# Reading an antibody interface with a SufE family protein, swap by swap

The target is a SufE family protein from Balneatrix alpica.

Target sequence: MTAITQADALMQLRQHPWLEQSRATLLQPLMQANGWEGRYRELMRLGKELPALPATLLAQAEPIQGCESAVNWVYGLAEDQRFYCWLDGDARIIKGLLAILLLQVNGQPLAQLQTWDGAEDFAALQLERHLSPSRGNGLRLIRQRIQAAISELSQPS

Starting antibody Fv, with its heavy (HC) and light (LC) chains each numbered sequentially: VH: EVQLVQSGAEVKKPGESLKISCQAFGYTFTDYDIEWIRQMPGQGLEWIGLILPGISFTNYNENFKGQATLSADKSSSTAYLQWSSLKASDTAMYFCAREDQSYTSISGLAYWGQGTMVTVSS VL: DVVMTQTPLSLPVTPGEPASISCTSGQSLLLRNGETSLHWYLQKPGQSPKLLIYKVSNRASGVPDRFSGSGSGTDFTLKISRVEAEDVGVYFCSQDVDDTPTFGQGTKLEIK

The predicted pose of the binder on its target:
Amino acid sequence: MTAITQADALMQLRQHPWLEQSRATLLQPLMQANGWEGRYRELMRLGKELPALPATLLAQAEPIQGCESAVNWVYGLAEDQRFYCWLDGDARIIKGLLAILLLQVNGQPLAQLQTWDGAEDFAALQLERHLSPSRGNGLRLIRQRIQAAISELSQPS
Amino acid sequence: EVQLVQSGAEVKKPGESLKISCQAFGYTFTDYDIEWIRQMPGQGLEWIGLILPGISFTNYNENFKGQATLSADKSSSTAYLQWSSLKASDTAMYFCAREDQSYTSISGLAYWGQGTMVTVSS
Amino acid sequence: DVVMTQTPLSLPVTPGEPASISCTSGQSLLLRNGETSLHWYLQKPGQSPKLLIYKVSNRASGVPDRFSGSGSGTDFTLKISRVEAEDVGVYFCSQDVDDTPTFGQGTKLEIK
Repeated sequence: MTAITQADALMQLRQHPWLEQSRATLLQPLMQANGWEGRYRELMRLGKELPALPATLLAQAEPIQGCESAVNWVYGLAEDQRFYCWLDGDARIIKGLLAILLLQVNGQPLAQLQTWDGAEDFAALQLERHLSPSRGNGLRLIRQRIQAAISELSQPS
Repeated sequence: EVQLVQSGAEVKKPGESLKISCQAFGYTFTDYDIEWIRQMPGQGLEWIGLILPGISFTNYNENFKGQATLSADKSSSTAYLQWSSLKASDTAMYFCAREDQSYTSISGLAYWGQGTMVTVSS
Repeated sequence: DVVMTQTPLSLPVTPGEPASISCTSGQSLLLRNGETSLHWYLQKPGQSPKLLIYKVSNRASGVPDRFSGSGSGTDFTLKISRVEAEDVGVYFCSQDVDDTPTFGQGTKLEIK
């Protein structure tokens, strides 16, 4: 089996099913949920629907270091100057958190992501105060890794 | 390897309560739902509910709210199903189960306990 | 709740012959990630259910390739290309598209 080239990986990233769906529609049940239990129920449902990494992309995926749950991703910058990624985790609550982050960054112009820190939606939803310390730390590490990827792709080479 | 081990069979009278256990092995207990399913004799499968032990989140089948109570003890990696005021119609095999933890999103209930037979008769 | 309907409920089969089981859902099982939330389980006599096929057509670990799944939307089929004696048991389809998973009534496969 031939390894997938960087061009092939980028083509697969651009086939992410949520790129053709409304972000507002995917997040609306979570945004409209009542109370923390309702928000966590919708977060769990969103995590169930997070598109899985295809096996061919998983072979090229980078683990995000320091997370207690397994979190893997692939990312790239296309010629249209848009950031694309595919994030996945092995626990449903983590998948829900990854889904929120994915919807903030996937398919966005790299220039618009320069100030992205991923914190705003979690604060507005009051999700972080009900996370365990290990889950909160894992979320912070994931956000930092995405910020680093955006910064690296923005540098001239 | 992932393994779910349930408590032994029980014989009950109508009106009594039930508490059965499901002990988890081979994975981080607090990261995954434990789901409960029952099967009445000669019949199909009914989903009772789930618990995510890490945050004590529960979600119940509406048909069993008020009857079933799910709980977990993180220190022993054990989930519990409690049933109040049993009826003869609650006679069933009760299973705990967990989904597959592959790199895919949702892949069905891959790991099942051996089942706990509960017989309710006068 | 999403109603899952299986046909037939009883399926006597001669060993070596093919078998086919139909599962119909009361609503679409398509998730917003493009996947279809339809699974098949086999419960052999005296055993717990065992995951056989997930997401319509993916075989679970250790499942022989004589088992295959297909379908879309609301109509799904499990096929066994050549039935063996070890395939005896009750087959269930299930959905988990919403908050309350549901199962079909079961199809009892027997050797005649």

Nothing here was measured; every structure and every outcome is a computed prediction.

## 1. LC D99L

LC Asp99, in CDR-L3, rests against target Arg41 and forms a salt bridge with target Arg45. According to the structural model, D99L increases binding, and the variant becomes the working design.

The leucine gives up the salt bridge, keeps the Arg41 contact and reaches target Met44. Nonpolar contact with methionine may be worth more here than a charge pair.

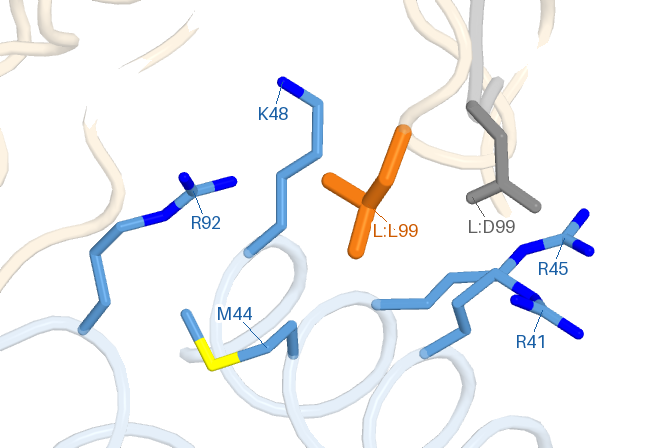
LC D99L, with the old side chain in gray, the new one in orange, and target residues including Arg41, Met44 and Arg45 in blue. Throughout, dashed lines are the polar contacts of just the one model drawn; the discussion ignores those that don't recur across predictions.

## 2. HC Y103A

HC Tyr103, in CDR-H3, lies across target Leu58, Ala70, Asn72 and Asp88 through Asp90, hydrogen bonding to Asn72 and the Ala70 backbone. With the working design as the baseline, Y103A keeps predicted affinity about level and is not adopted.

Alanine touches only target Asp88. The contacts do not explain why losing so much surface costs so little.

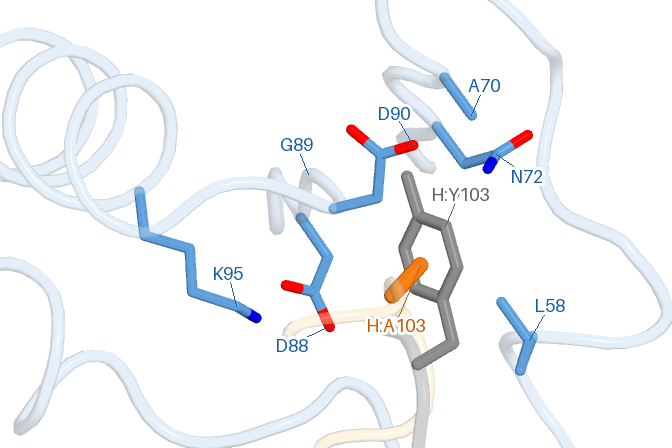
HC Y103A beside target Leu58, Ala70, Asn72 and Asp88.

## 3. HC D31Q and F57L

HC Asp31, in CDR-H1, hydrogen bonds to target Ser69, touches Ala91 and pairs with Arg135. HC Phe57, in CDR-H2, leans on target Glu37 and Tyr40. The way I read the prediction, D31Q with F57L is a gain for binding, and both swaps are kept.

The glutamine holds target Ser69 but loses the salt bridge. The leucine keeps the ring's partners and adds target Arg41, which HC Asn59 and the HC Thr58 backbone now also engage. A smaller side chain may let CDR-H2 settle closer, though this trial cannot separate the swaps.

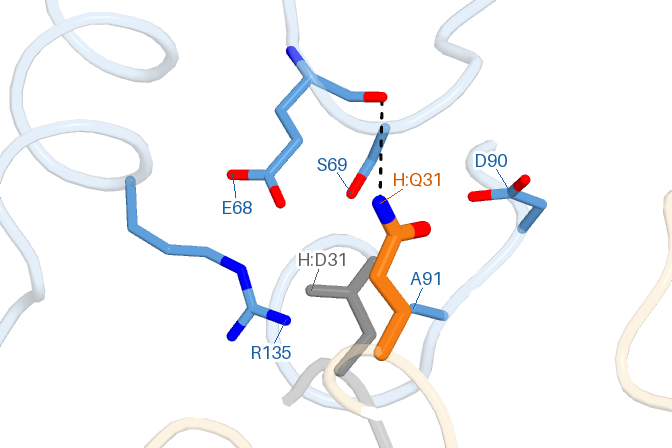
HC D31Q near target Ser69, Ala91 and Arg135.

## 4. LC N33L

LC Asn33, in CDR-L1, sits against target Glu49 and hydrogen bonds to its backbone. The N33L variant shows far poorer predicted binding, so asparagine stays.

Leucine meets target Trp18 and Gln21 instead. Its side chain cannot hydrogen bond, so the loop probably loses an anchor that nonpolar contact does not replace.

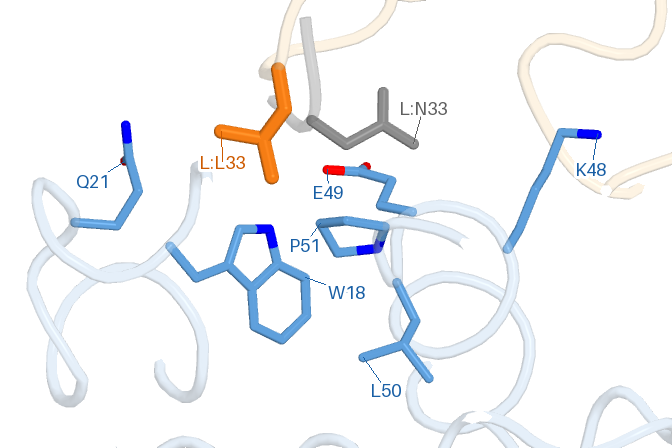
LC N33L among target Trp18, Gln21 and Glu49.

## 5. HC D33E

HC Asp33, in CDR-H1, makes a salt bridge with target Arg92. Swapping in D33E is expected to leave the antibody a stronger binder, and it joins the working design.

Glutamate preserves the bridge and also touches target Met44. Its extra methylene likely supplies useful reach without sacrificing the charge.

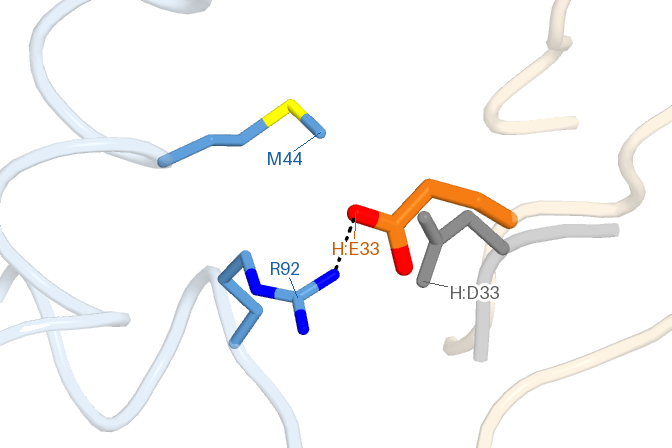
HC D33E with target Met44 and Arg92.

## 6. HC Q31D

HC Gln31 now hydrogen bonds to target Glu68 and Ser69, and Q31D restores the starting residue. The computed verdict is an equivalent binder, so glutamine remains.

Aspartate keeps the bond to target Ser69 and regains the Arg135 salt bridge, while HC Tyr32 loses its bond to the target Asp90 backbone. These exchanges seem to balance, which suggests that F57L supplied the gain in trial 3, although the background has since changed.

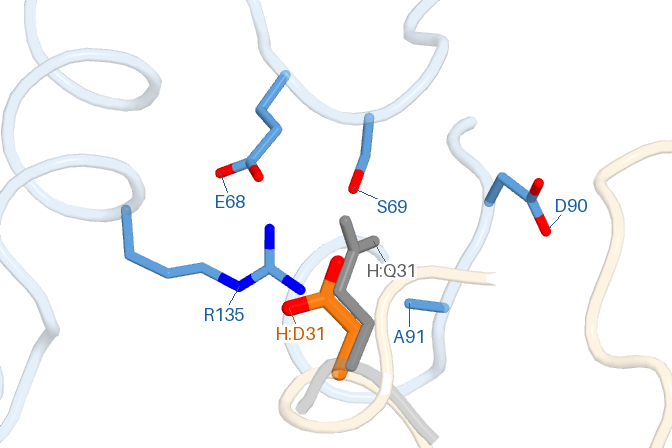
HC Q31D near target Glu68, Ser69 and Arg135.

## 7. HC S102T, Y103F and S105G

In CDR-H3, HC Ser102 grazes target Asp90 and Lys95, and HC Ser105 just brushes target Ala52. HC Tyr103 covers the target patch around Leu58 and Asp88, hydrogen bonding to Asn72 and the backbones of Ala70 and Val71. According to the model, these swaps together increase binding, and all are carried forward.

Threonine settles against target Asp90, and glycine makes no lasting contact. Phenylalanine sheds the hydrogen bonds but covers target Leu58, Ala70 and Asp88 through Asp90. A closer fit around Asp90 is a plausible reason, but no single swap can take the credit.

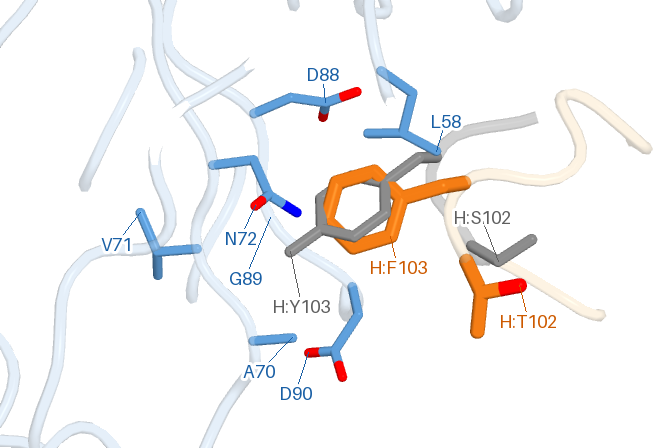
HC Y103F and S102T against target Leu58, Ala70, Asp88 and Asp90.

## 8. HC N59Q

HC Asn59, in CDR-H2, lies against target Arg41. Relative to the working design, N59Q keeps modelled affinity at baseline and is left out.

Glutamine touches the same arginine, so the longer amide apparently offers nothing new.

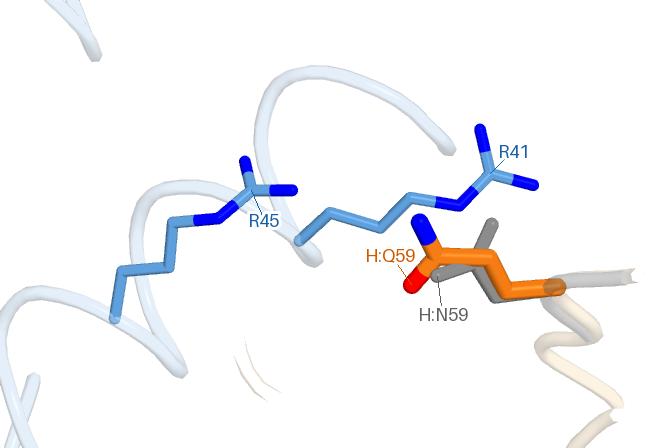
HC N59Q beside target Arg41 and Arg45.

## 9. HC L52P and N59Q

In CDR-H2, HC Leu52 contacts target Ile93, while HC Asn59 contacts target Arg41. As I see it, L52P with N59Q is a predicted loss for binding, and neither is kept.

Proline touches target Tyr40 instead of Ile93, glutamine moves to target Glu37 and Tyr40, and HC Thr58 loses its backbone bond to target Arg41. Since N59Q alone is neutral, proline is the likelier cause, perhaps by removing a hydrophobic contact and constraining the loop.

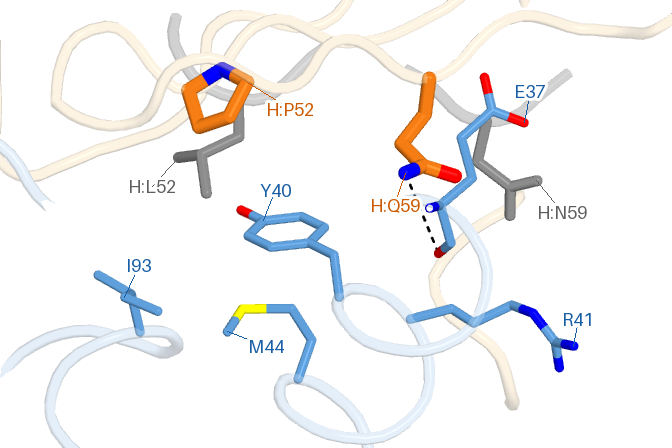
HC L52P and N59Q with target Glu37, Tyr40, Arg41 and Ile93.

## 10. HC Q101D

HC Gln101, in CDR-H3, lies along target Arg92 and hydrogen bonds to its backbone. The Q101D variant shows poorer computed binding and is dropped.

Aspartate leaves Arg92 and sits against target Asp90. New polar contacts form elsewhere, but HC Phe103 loses target Leu58. The shorter side chain probably cannot reach the old backbone partner, and it brings like charges together.

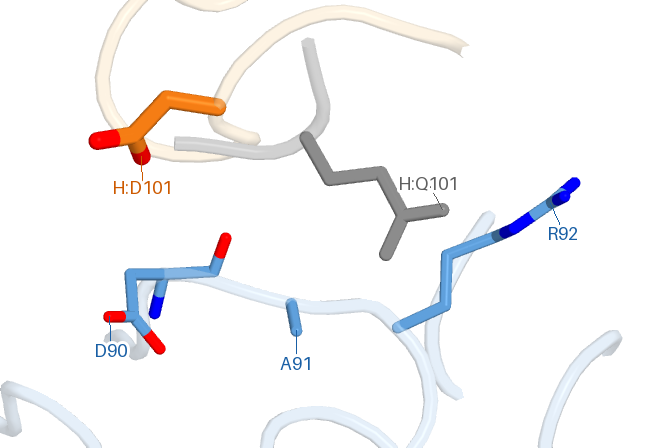
HC Q101D beside target Asp90, Ala91 and Arg92.

## 11. HC T28M, LC D96G and LC L99Q

HC Thr28, in CDR-H1, only skims target Glu68. In CDR-L3, LC Asp96 forms a salt bridge with target Lys48, and LC Leu99 nestles among target Met44, Arg45, Lys48 and Arg92. Swapping in all three is predicted to leave a much weaker binder, so the working design stands.

Methionine rests on target Glu68, glycine offers Lys48 only a backbone hydrogen bond, and glutamine trades the leucine's contacts for a hydrogen bond to target Glu42. Losing both charge pairing and nonpolar contact in CDR-L3 could explain the drop, but the swaps are not tested separately.

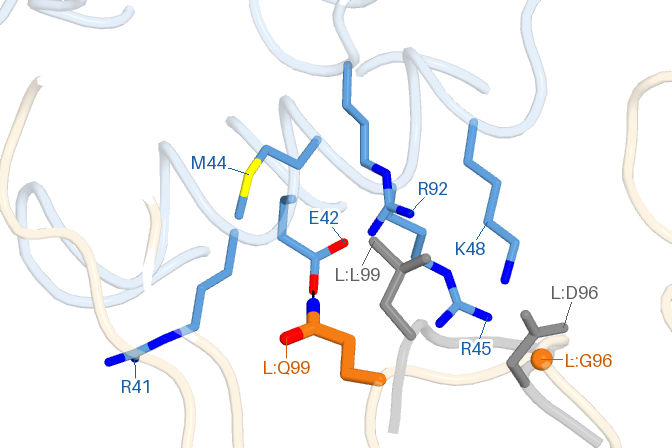
LC L99Q and D96G among target Glu42, Met44, Arg45 and Lys48.

## 12. HC I55V

HC Ile55, in CDR-H2, presses against target Tyr40. For I55V, the predicted verdict is an impaired binder, and isoleucine is retained.

Valine still touches Tyr40, though perhaps less snugly with one carbon fewer. Some LC contacts with target Arg45 and Lys48 also disappear, but the contacts give no clear explanation.

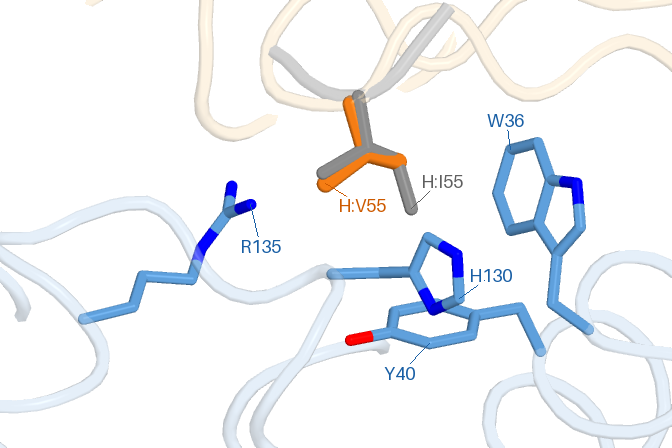
HC I55V near target Trp36, Tyr40 and Arg135.

## 13. LC R32Y

LC Arg32, in CDR-L1, touches target Gln21 and Leu26, bonds to Gln21 through its own backbone, and forms a salt bridge with target Glu49. According to the model, R32Y leaves binding essentially unaffected, so arginine stays.

Tyrosine lies against target Thr25, Leu26 and Glu49, and its backbone hydrogen bonds to Glu49. These contacts may compensate for the missing charge pair.

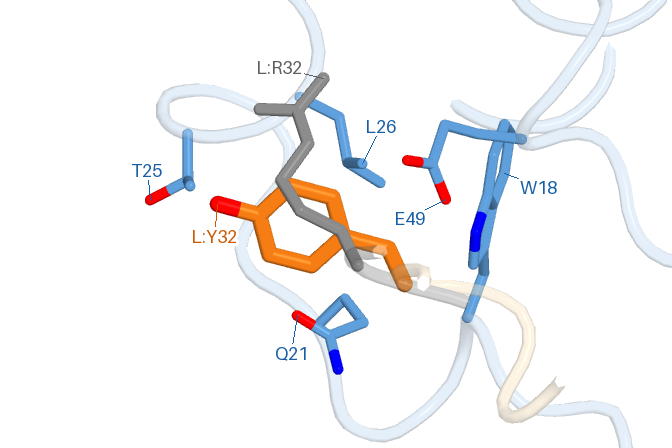
LC R32Y with target Gln21, Thr25, Leu26 and Glu49.

## 14. HC Y32K, HC I55Y and LC S37E

HC Tyr32, in CDR-H1, touches target Ala91 and bonds to the Asp90 backbone. HC Ile55 meets target Tyr40, and LC Ser37, in CDR-L1, hydrogen bonds to target Lys48. Against the working design, the combination lowers predicted affinity and is set aside.

Lysine keeps the backbone bond, tyrosine reaches target Ile94 and Arg135, and glutamate pairs with target Lys48. The antibody also shifts on the target, and HC Glu33 loses its salt bridge to target Arg92. That rearrangement may outweigh the new contacts, though which swap drives it is unresolved.

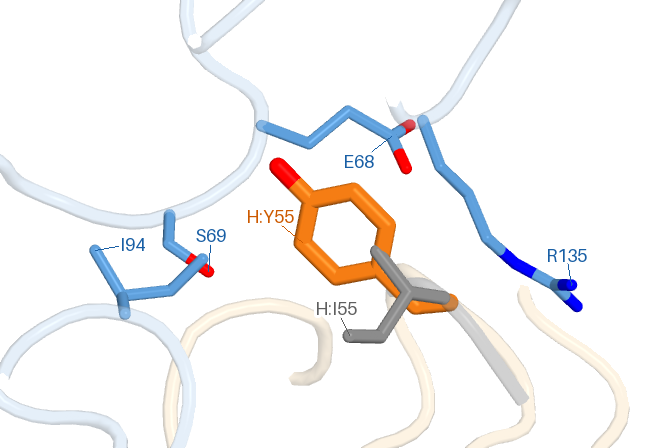
HC I55Y near target Ile94 and Arg135, with the old binder overlaid on the new pose.

## 15. LC D98G

LC Asp98, in CDR-L3, touches target Arg45 and hydrogen bonds to it through its own backbone. To my eye, the prediction makes D98G a non-event for binding, and it is not taken up.

Glycine only grazes target Lys48, while LC Asp96 gains a backbone bond to that lysine and LC Leu99 exchanges some partners. The loop seems able to absorb the change.

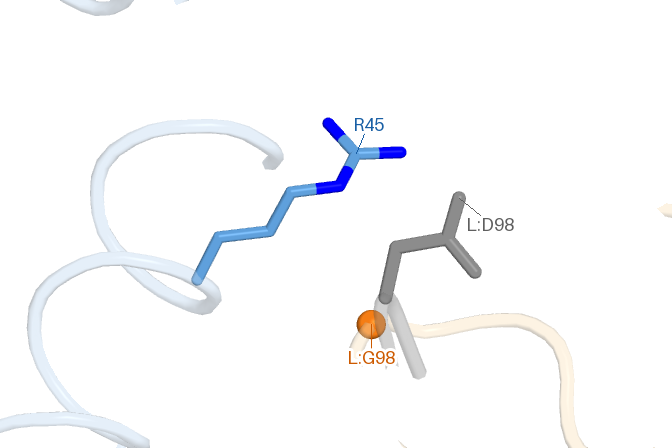
LC D98G beside target Arg45.

## What the target wants from a binder

The best design is the working design from trial 7, carrying LC D99L and HC D31Q, D33E, F57L, S102T, Y103F and S105G. It is predicted to bind far better than the start, with a confidently modelled interface.

Final sequence: VH: EVQLVQSGAEVKKPGESLKISCQAFGYTFTQYEIEWIRQMPGQGLEWIGLILPGISLTNYNENFKGQATLSADKSSSTAYLQWSSLKASDTAMYFCAREDQTFTGISGLAYWGQGTMVTVSS VL: DVVMTQTPLSLPVTPGEPASISCTSGQSLLLRNGETSLHWYLQKPGQSPKLLIYKVSNRASGVPDRFSGSGSGTDFTLKISRVEAEDVGVYFCSQDVDLTPTFGQGTKLEIK

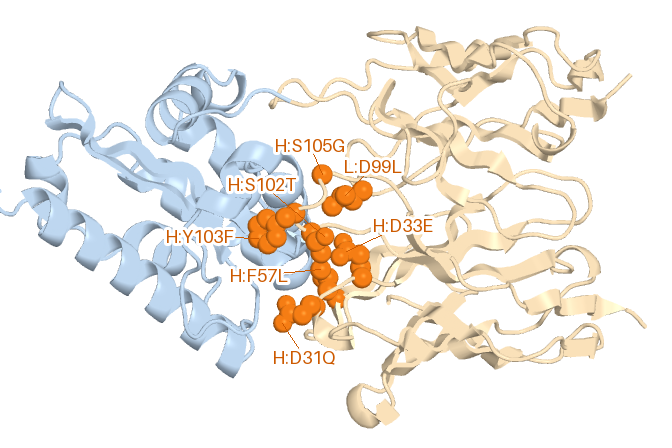
The final complex, with the target in pale blue, the binder in pale orange, and side chains that differ from the start as orange spheres.

The predictions favor well-fitted aliphatic side chains along the helical target surface from Glu37 to Lys48: leucine at LC 99, isoleucine at HC 55 and probably leucine at HC 57. Nearby, HC Leu52 covers target Ile93.

They favor acids at selected sites. HC Glu33 pairs with target Arg92 while reaching Met44. The best design also pairs HC Glu99 with target Arg92 and LC Asp96 with target Lys48, though neither is tested alone. Elsewhere, salt bridges appear dispensable at HC 31, LC 32 and LC 99.

Amides that bond to the target backbone look worth preserving: LC Asn33 at target Glu49, and HC Gln101 at target Arg92. HC Thr102, Phe103 and Gly105 are favored as a set, while HC 31, HC 59, LC 32 and LC 98 tolerate the single swaps tried.

The predictions argue against leucine at LC 33, aspartate at HC 101, valine at HC 55 and probably proline at HC 52. They also disfavor the combinations that strip CDR-L3 of LC Asp96 and Leu99 or shift HC Glu33 out of its salt bridge with target Arg92.